The site on this DUF2187 domain-containing protein posed a problem of mixed chemistry: glutamates and exposed backbone groups lay among aliphatic and aromatic side chains, across strands, loops and the C-terminal tail. An antibody Fv had to cover the nonpolar surface without leaving buried polar groups unpaired.

Target sequence: MLNIEVGKSYICKPIGVTNEVVGYIEHTYTNTAVVLVESYEQCDHFVIDEKQFRVLVKLTDIYAPVEMVS

Starting Fv: VH: QVQLVQSGAEVKKPGSSVKVSCKASGGTFTDYYYSWVRQAPGQGLEYLGYINPQIDLTRYNQKFKGRVTITADKSTSTAYMELSSLRSEDTAVYYCARSFIGVFSLRGLDYWGQGTMVTVSS VL: DVVMTQSPLSLPVTLGQPASISCRSSQSLYHEYLGNLLYWFQQRPGQSPRRLIYKASNRASGVPDRFSGSGSGTDFTLKISRVEAEDVGVYYCMQSLQLPPTFGQGTKLEIK

Computed backbone of the complex, before any changes:
């Protein structure tokens, strides 16, 4: 399991979203994190927009840090 | 039709500030990150930072932290870069460039503005 | 910062002949989920940079198929199979694995 840090960005698979996103860890709980979505596949736009770009991610579904989205 | 149109050339004195604009057209403004890259005369490219306007997230090259501010105005589809405490070595062409926000689409800086010459007279 | 080193810095080429530009990084550019975060740009005289290759080997839209990218990790190559007059300019590699993204010094391609 990664050492997940608030204020850092990760590739992760959000609850209720089809594809992975890159997102900034805004807050962590015991088993989940609130992630502010920075980058995502366009087919997920509607779902992510409904969630106002804040998604819930299980900590076990946070895969790798991403330092630069370019 | 994607287009990034930058503000005109500037001549500045050392110690002052400059603010360069980058107006985007074509596509949805918040579907992109907006990066700033500069090129001193006869030199290579140097990255300054970017903004994600959708979530108002900025990240900066540490070299310029404290002197560079990148902002965006969604209502006018315009990104801005302000560089303060100007020195002669800040003389360069300043480019804005954009990248699509898709994870699969990490395709780099796919469209560039025409560049803005900033001259700092010593 | 990741140091990007290009060679050669000056590349005179005869029209119709191949050209090859090397780019090496001071550390691996491989991301286990995103691949090799290495990009190539062309800057024609008096123009803004133009993206040629993204993620090491993917040709950007509108870029002729005579351009190709290869390599992984720390060692990358841009190839032009047959150089044309319009290919004159400076070529830059860029890494985007770490902040800040950094560029190589540039390779000036000229026609002999």
């Amino acid at each position: 399991m990664l050492n997940i840090e608030v204020g850092k960005s990760y590739i992760c698979k959000p609850i209720g979203v089809t594809n992975e996103v890159v997102g900034y860890i805004e807050h962590t709980y015991t088993n989940t994190a609130v992630v502010l979505v920075e980058s995502y596949e366009q087919c997920d736009h509607f779902v992510i927009d409904e969630k106002q770009f804040r998604v819930l991610v299980k900590l076990t579904d946070i895969y790798a840090p991403v330092e630069m989205v370019s | 039709q994607v287009q990034l149109v930058q503000s005109g050339a500037e001549v500045k004195k050392p110690g002052s500030s400059v603010k360069v604009s980058c107006k985007a057209s074509g596509g949805t403004f918040t579907d992109y990150y907006y990066s700033w890259v500069r090129q001193a005369p006869g030199q290579g490219l140097e990255y300054l930072g970017y903004i994600n306007p959708q979530i108002d997230l900025t990240r900066y090259n540490q070299k310029f932290k404290g002197r560079v501010t990148i902002t965006a105005d969604k209502s006018t589809s315009t990104a801005y870069m302000e560089l303060s405490s100007l020195r002669s070595e800040d003389t360069a062409v300043y480019y804005c460039a954009r990248s699509f926000i898709g994870v699969f689409s990490l395709r780099g800086l796919d469209y560039w503005g025409q560049g803005t010459m900033v001259t700092v007279s010593s | 910062d990741v140091v990007m080193t290009q060679s050669p810095l000056s590349l005179p080429v005869t029209l119709g002949q191949p050209a090859s530009i090397s780019c090496r990084s001071s550390q691996s550019l491989y991301h286990e989920y995103l691949g090799n975060l290495l990009y190539w740009f062309q800057q024609r005289p008096g123009q803004s940079p133009r993206r040629l290759i993204y993620k090491a080997s993917n040709r950007a839209s509108g870029v002729p198929d005579r351009f190709s990218g290869s390599g992984s990790g720390t060692d990358f190559t841009l190839k032009i199979s047959r150089v044309e007059a319009e290919d004159v300019g400076v070529y830059y590699c860029m890494q985007s694995l770490q902040l800040p993204p950094t560029f190589g010094q540039g390779t000036k391609l000229e026609i002999k």

All structures and binding outcomes here came from prediction, not measurement. Numbering is sequential along each chain; binder residues are marked VH or VL, and unmarked residues belong to the target. Each step was made on the template, the best design so far, which was initially the starting Fv.

If VH Ile101Ser/Leu106Ser were made, binding would probably be severely compromised. In CDR-H3, VH Ile101 had rested against Tyr40 and hydrogen-bonded through its backbone to Ser39 and Tyr40, while VH Leu106 only grazed Val69 and Ser70. The variant could not be placed reliably on the target. Lost nonpolar bulk was a plausible cause, though this step alone could not say at which position.

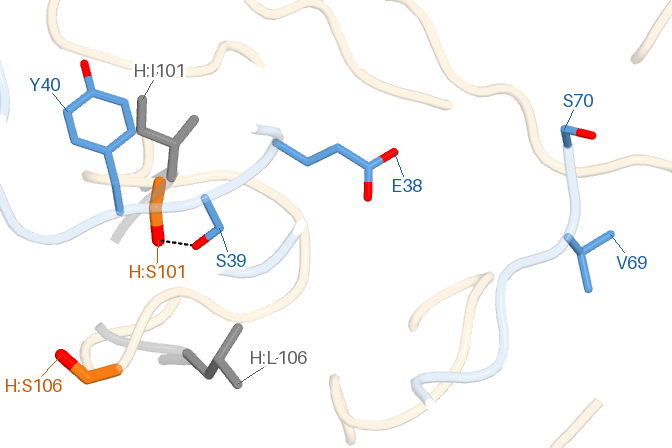
VH Ile101Ser/Leu106Ser near Ser39, Tyr40, Val69 and Ser70, with old side chains in gray, new ones in orange and target residues in blue. Each close-up shows one of several predicted models, with close polar atoms joined by dashes; the text follows the consensus of the predictions, so the two can differ.

For VH Ile101Leu/Leu106Ser, no real effect on affinity was expected. VH Leu101 kept the backbone bond to Ser39 and the contact with Tyr40, while VH Ser106 found no lasting partner. Nearby, VH Arg107 gained hydrogen bonds to the tail's backbone and VH Phe100 left Gln42. Since both steps shared VH Leu106Ser, the earlier collapse pointed to VH Ser101, probably too small and polar to cover Tyr40. The template was retained.

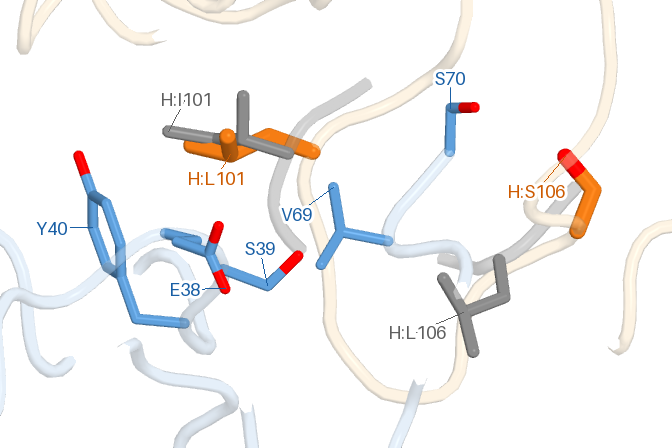
VH Ile101Leu/Leu106Ser beside Ser39, Tyr40, Val69 and Ser70.

Predicted binding, given VH Phe100Tyr/Leu106Tyr, stayed level, and the pair was not kept. VH Tyr106 reached Val22 and Val66, but VH Tyr100 only brushed Gln42, where the phenylalanine had packed. VH Val103 also lost its contact with Val21 and its backbone bond to Glu41, so gains and losses may have cancelled.

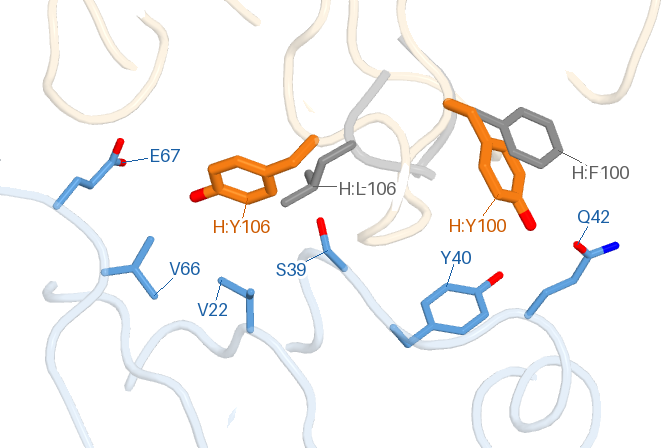
VH Phe100Tyr/Leu106Tyr near Val22, Gln42 and Val66, with the old binder laid onto the new pose.

Modelling placed VL Leu34Val far below the template. This CDR-L1 leucine had lain against Ile11 and Val66, and with valine no dependable binding arrangement emerged. Valine is also nonpolar, but it is shorter and branches closer to the backbone, suggesting that this patch required reach and shape as well as hydrophobicity.

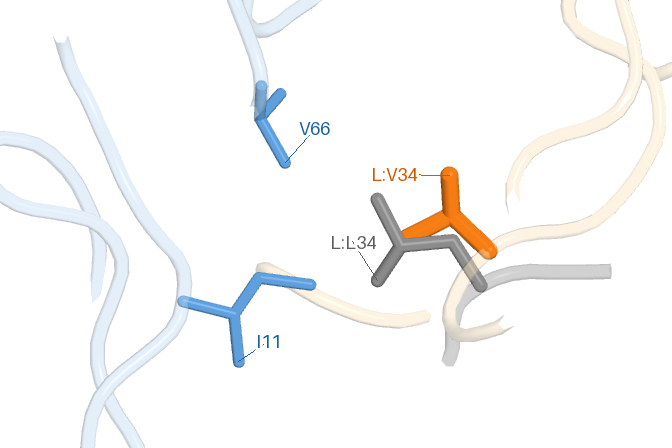
VL Leu34Val beside Ile11 and Val66.

VH Leu57His/VL Ser96His was predicted to be strongly unfavorable for binding. In CDR-H2, VH His57 kept the leucine's contact with Glu38, added a hydrogen bond to it and reached Tyr24. In CDR-L3, VL His96 preserved the serine's hydrogen bond to Ser70 and pressed against Met68 and Ser70. These richer contacts did not explain the decline. Crowding or the cost of burying polar rings may have contributed, but neither substitution was tested alone.

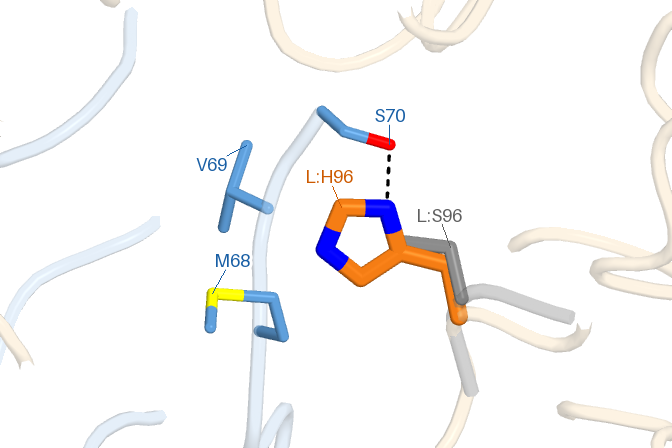
VL Ser96His beside Met68, Val69 and Ser70.

Next came VL Tyr33Val, which greatly worsened computed binding. The CDR-L1 tyrosine had spanned Ile11, Tyr63 and Ala64, and without it the placement of the Fv became uncertain. A small branched side chain probably could not replace the ring's broad face on this nonpolar surface.

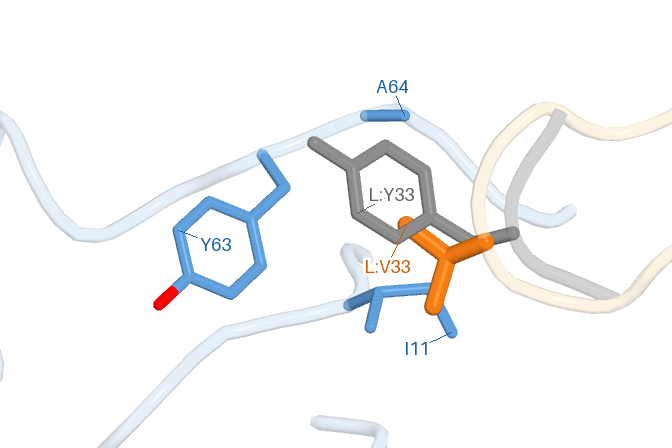
VL Tyr33Val beside Ile11, Tyr63 and Ala64.

If VH Gly102Lys/Gly108Tyr were made, binding would probably be about the same. Both CDR-H3 glycines had hardly met the target. VH Lys102 lay along Tyr40, Gln42 and His45, with a backbone bond to Gln42, and VH Tyr108 reached Met68. However, VH Asn52 lost its bond to the Glu38 backbone, VH Phe100 left Gln42 and VH Val103 left Val21. The added bulk seemed merely to redistribute contacts and was not carried forward.

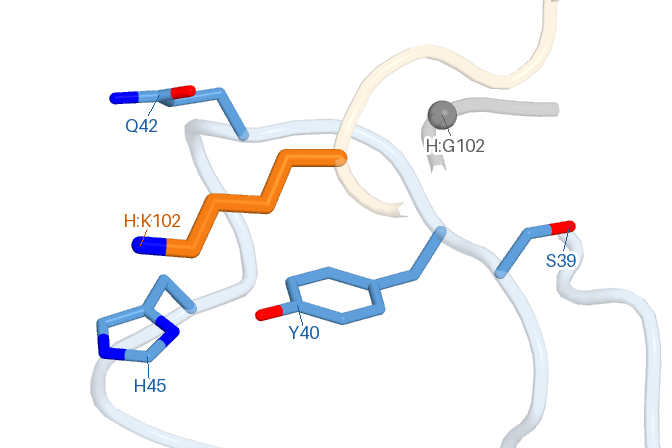
VH Gly102Lys near Ser39, Tyr40, Gln42 and His45.

The expected effect of VL Glu32Trp on affinity was detrimental. The CDR-L1 glutamate had only skimmed Tyr63 and Ala64, whereas tryptophan settled against both. Its neighbor VL Tyr33 gave up Ala64 and instead contacted and hydrogen-bonded to Glu20. The new ring may therefore have displaced a tyrosine that was already well seated.

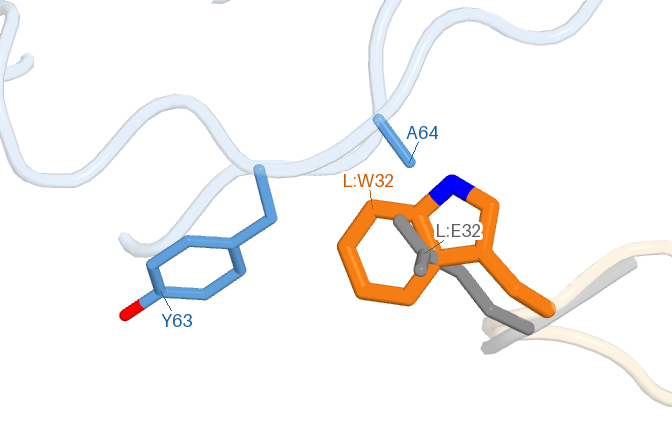
VL Glu32Trp beside Tyr63 and Ala64.

With VH Gly102Ser, modelled binding held steady. The serine hydrogen-bonded to Glu41, which glycine had scarcely reached, and VL Leu99 picked up contact with Met68. A hydroxyl suits a carboxylate, but such a bond competes with water and may yield little net gain. The template stayed as it was.

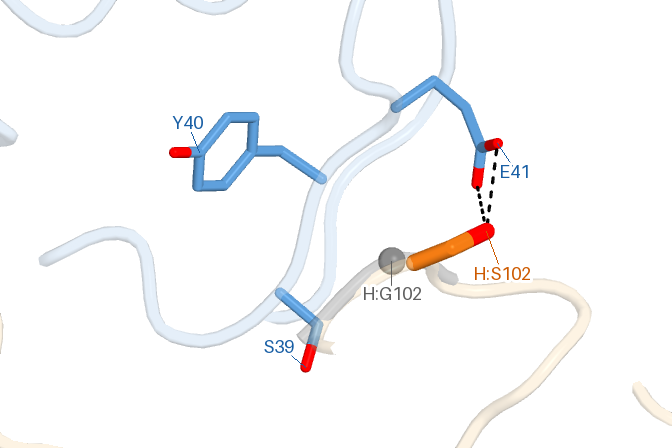
VH Gly102Ser beside Ser39, Tyr40 and Glu41.

The prediction for VL Ala56Gly put it level with the template, and it was not adopted. Neither residue at this CDR-L2 position made a persistent target contact, consistent with a dispensable methyl group. Elsewhere, VH Phe104 gained contact with Ile11 without evident benefit.

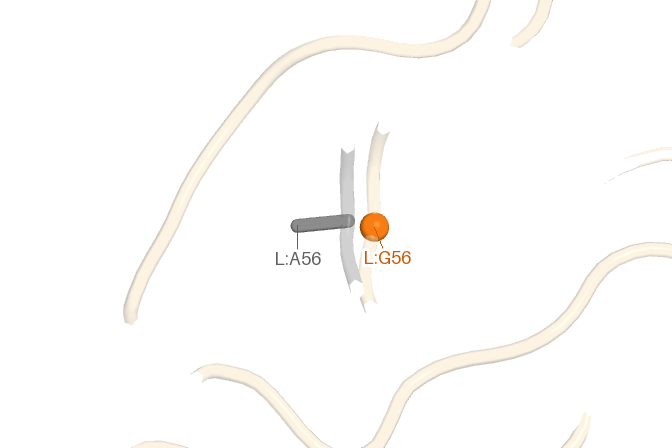
VL Ala56Gly, with no target residue close enough to be drawn.

VH Leu57Met/VL Leu99Asn was computed to be favorable for binding and became the template. VH Met57 kept the contact with Glu38 and extended to Tyr24, a ring well suited to a flexible, sulfur-containing chain. In CDR-L3, VL Asn99 retained the leucine's packing and backbone bond with Glu67 while also meeting Met68, and VH Tyr50 gained contact with Val69. Neither substitution could be credited alone. VH His57 had also reached Tyr24, so that contact was no guarantee of improvement.

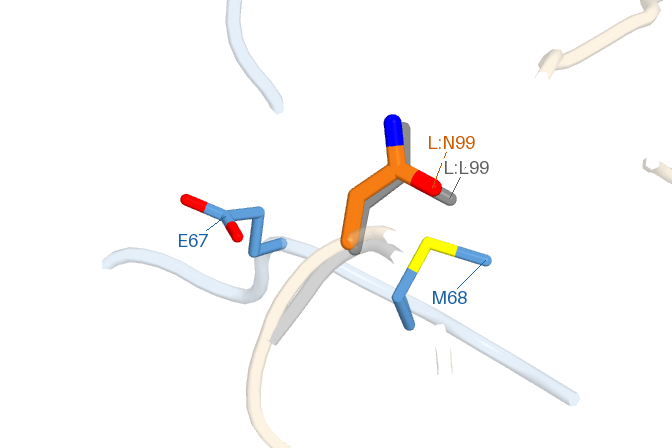
VL Leu99Asn beside Glu67 and Met68.

Then came VH Gln54Ser/VL Gln98Arg, which left predicted binding about where it was. VH Ser54 maintained the CDR-H2 contact with Phe53, and VL Arg98 added a salt bridge to the existing CDR-L3 packing against Glu67. Meanwhile, VH Ile101 lost its packing and backbone bond with Tyr40, possibly offsetting the charge pairing. The pair was set aside.

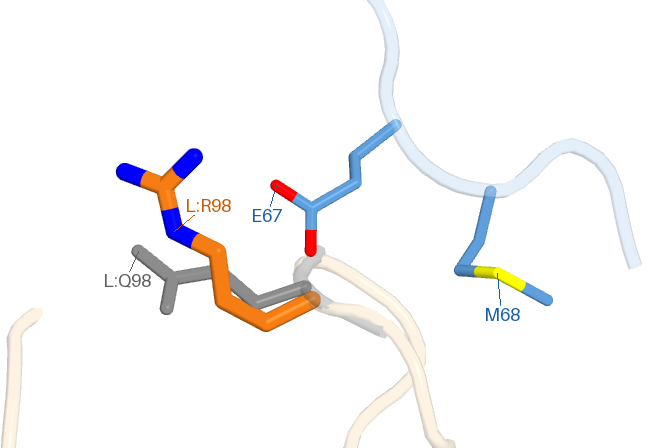
VL Gln98Arg beside Glu67 and Met68.

If VH Ser105Asp were made, binding would probably be untouched. The CDR-H3 serine had made only glancing contact with Glu41, and aspartate had no stable target partner. Its charge presumably stayed far enough from the glutamate to matter little, and the template was unchanged.

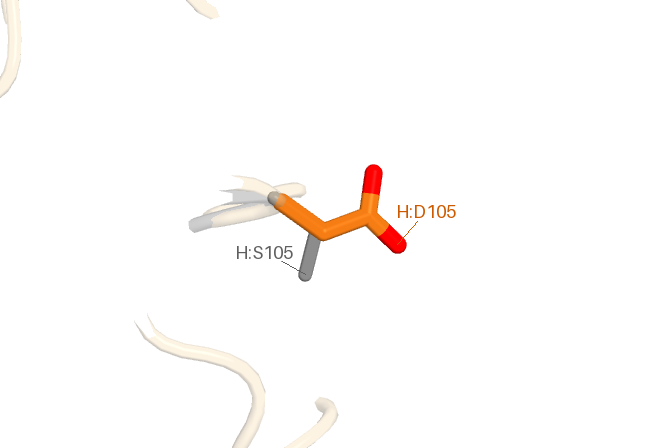
VH Ser105Asp, with no target residue near enough to be shown.

The predicted effect of VH Phe100Tyr/Gly102Ser on affinity was beneficial, and both substitutions joined the template. VH Ser102 again supplied the hydrogen bond to Glu41 that glycine lacked, while VH Tyr100 touched Gln42 more lightly than phenylalanine had. On the starting Fv, the serine alone had been neutral, as had the tyrosine alongside VH Leu106Tyr. The gain may have depended on their combination or on the updated template; the contacts did not settle which.

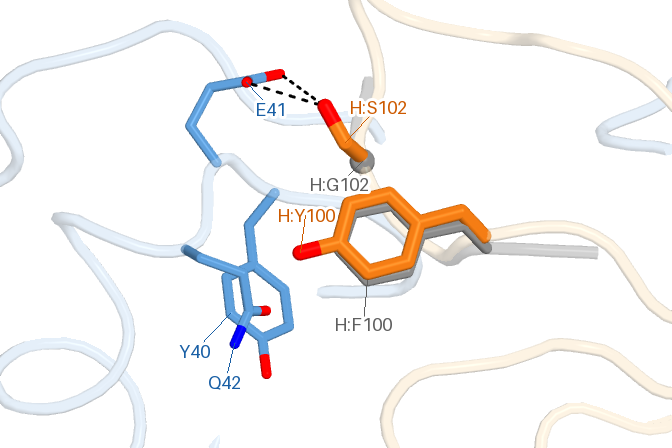
VH Phe100Tyr/Gly102Ser beside Tyr40, Glu41 and Gln42.

Given VH Tyr50Asn, computed binding rose, and the substitution was kept. The CDR-H2 tyrosine had leaned on Met68, whereas asparagine hydrogen-bonded to the backbone of Val69. A compact amide probably suited this spot because it could pair with the tail's main chain while other residues still covered Met68.

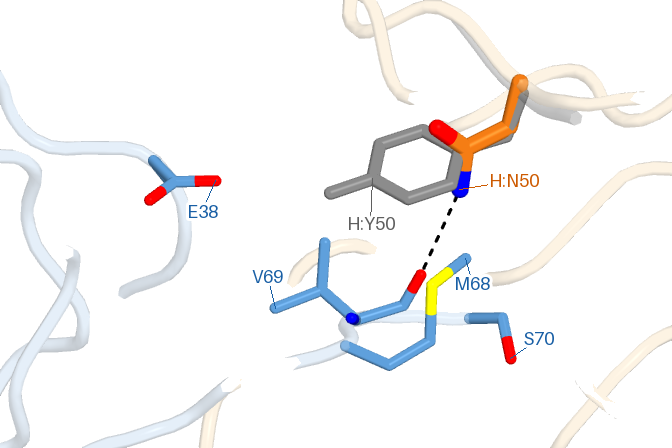
VH Tyr50Asn near Glu38, Met68, Val69 and Ser70.

The best design overall carried VH Tyr50Asn/Leu57Met/Phe100Tyr/Gly102Ser and VL Leu99Asn. It was predicted to bind far better than the starting Fv, with a confidently modelled interface in which VH Tyr100 now hydrogen-bonded to Gln42.

Final Fv: VH: QVQLVQSGAEVKKPGSSVKVSCKASGGTFTDYYYSWVRQAPGQGLEYLGNINPQIDMTRYNQKFKGRVTITADKSTSTAYMELSSLRSEDTAVYYCARSYISVFSLRGLDYWGQGTMVTVSS VL: DVVMTQSPLSLPVTLGQPASISCRSSQSLYHEYLGNLLYWFQQRPGQSPRRLIYKASNRASGVPDRFSGSGSGTDFTLKISRVEAEDVGVYYCMQSLQNPPTFGQGTKLEIK

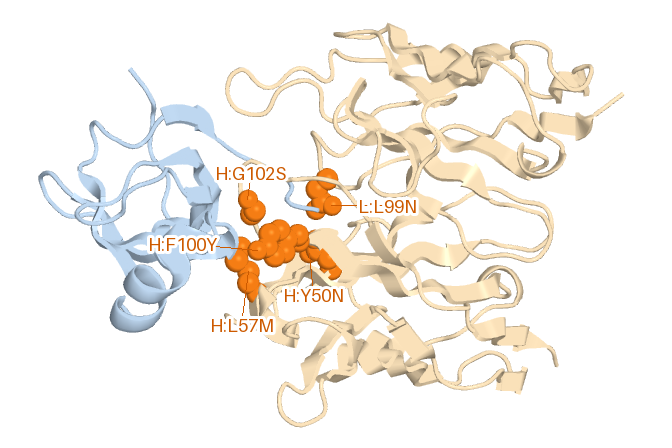
The whole final complex, with the target in pale blue, the binder in pale orange and side chains that differ from the start as orange spheres.

Taken together, the predictions favored a binder with well-fitted nonpolar anchors: an aromatic ring at VL 33 over Ile11, Tyr63 and Ala64, leucine's reach at VL 34 toward Ile11 and Val66, and isoleucine or leucine at VH 101 against Tyr40. Around these, the best model paired the CDR-H3 backbone with Ser39 through Glu41, and held Glu38 with VH Tyr33, VH Asn52 and VH Arg59, which were never varied. The predictions also favored a small amide at VH 50 for the tail's backbone, flexible VH Met57 together with polar VL Asn99, and the hydroxyl-bearing pair of VH Tyr100 and VH Ser102 facing Gln42 and Glu41. They argued against shrinking the anchors, placing tryptophan at VL 32, or introducing histidines together at VH 57 and VL 96. Extra bulk or a new salt bridge brought no expected gain when established contacts were lost alongside it.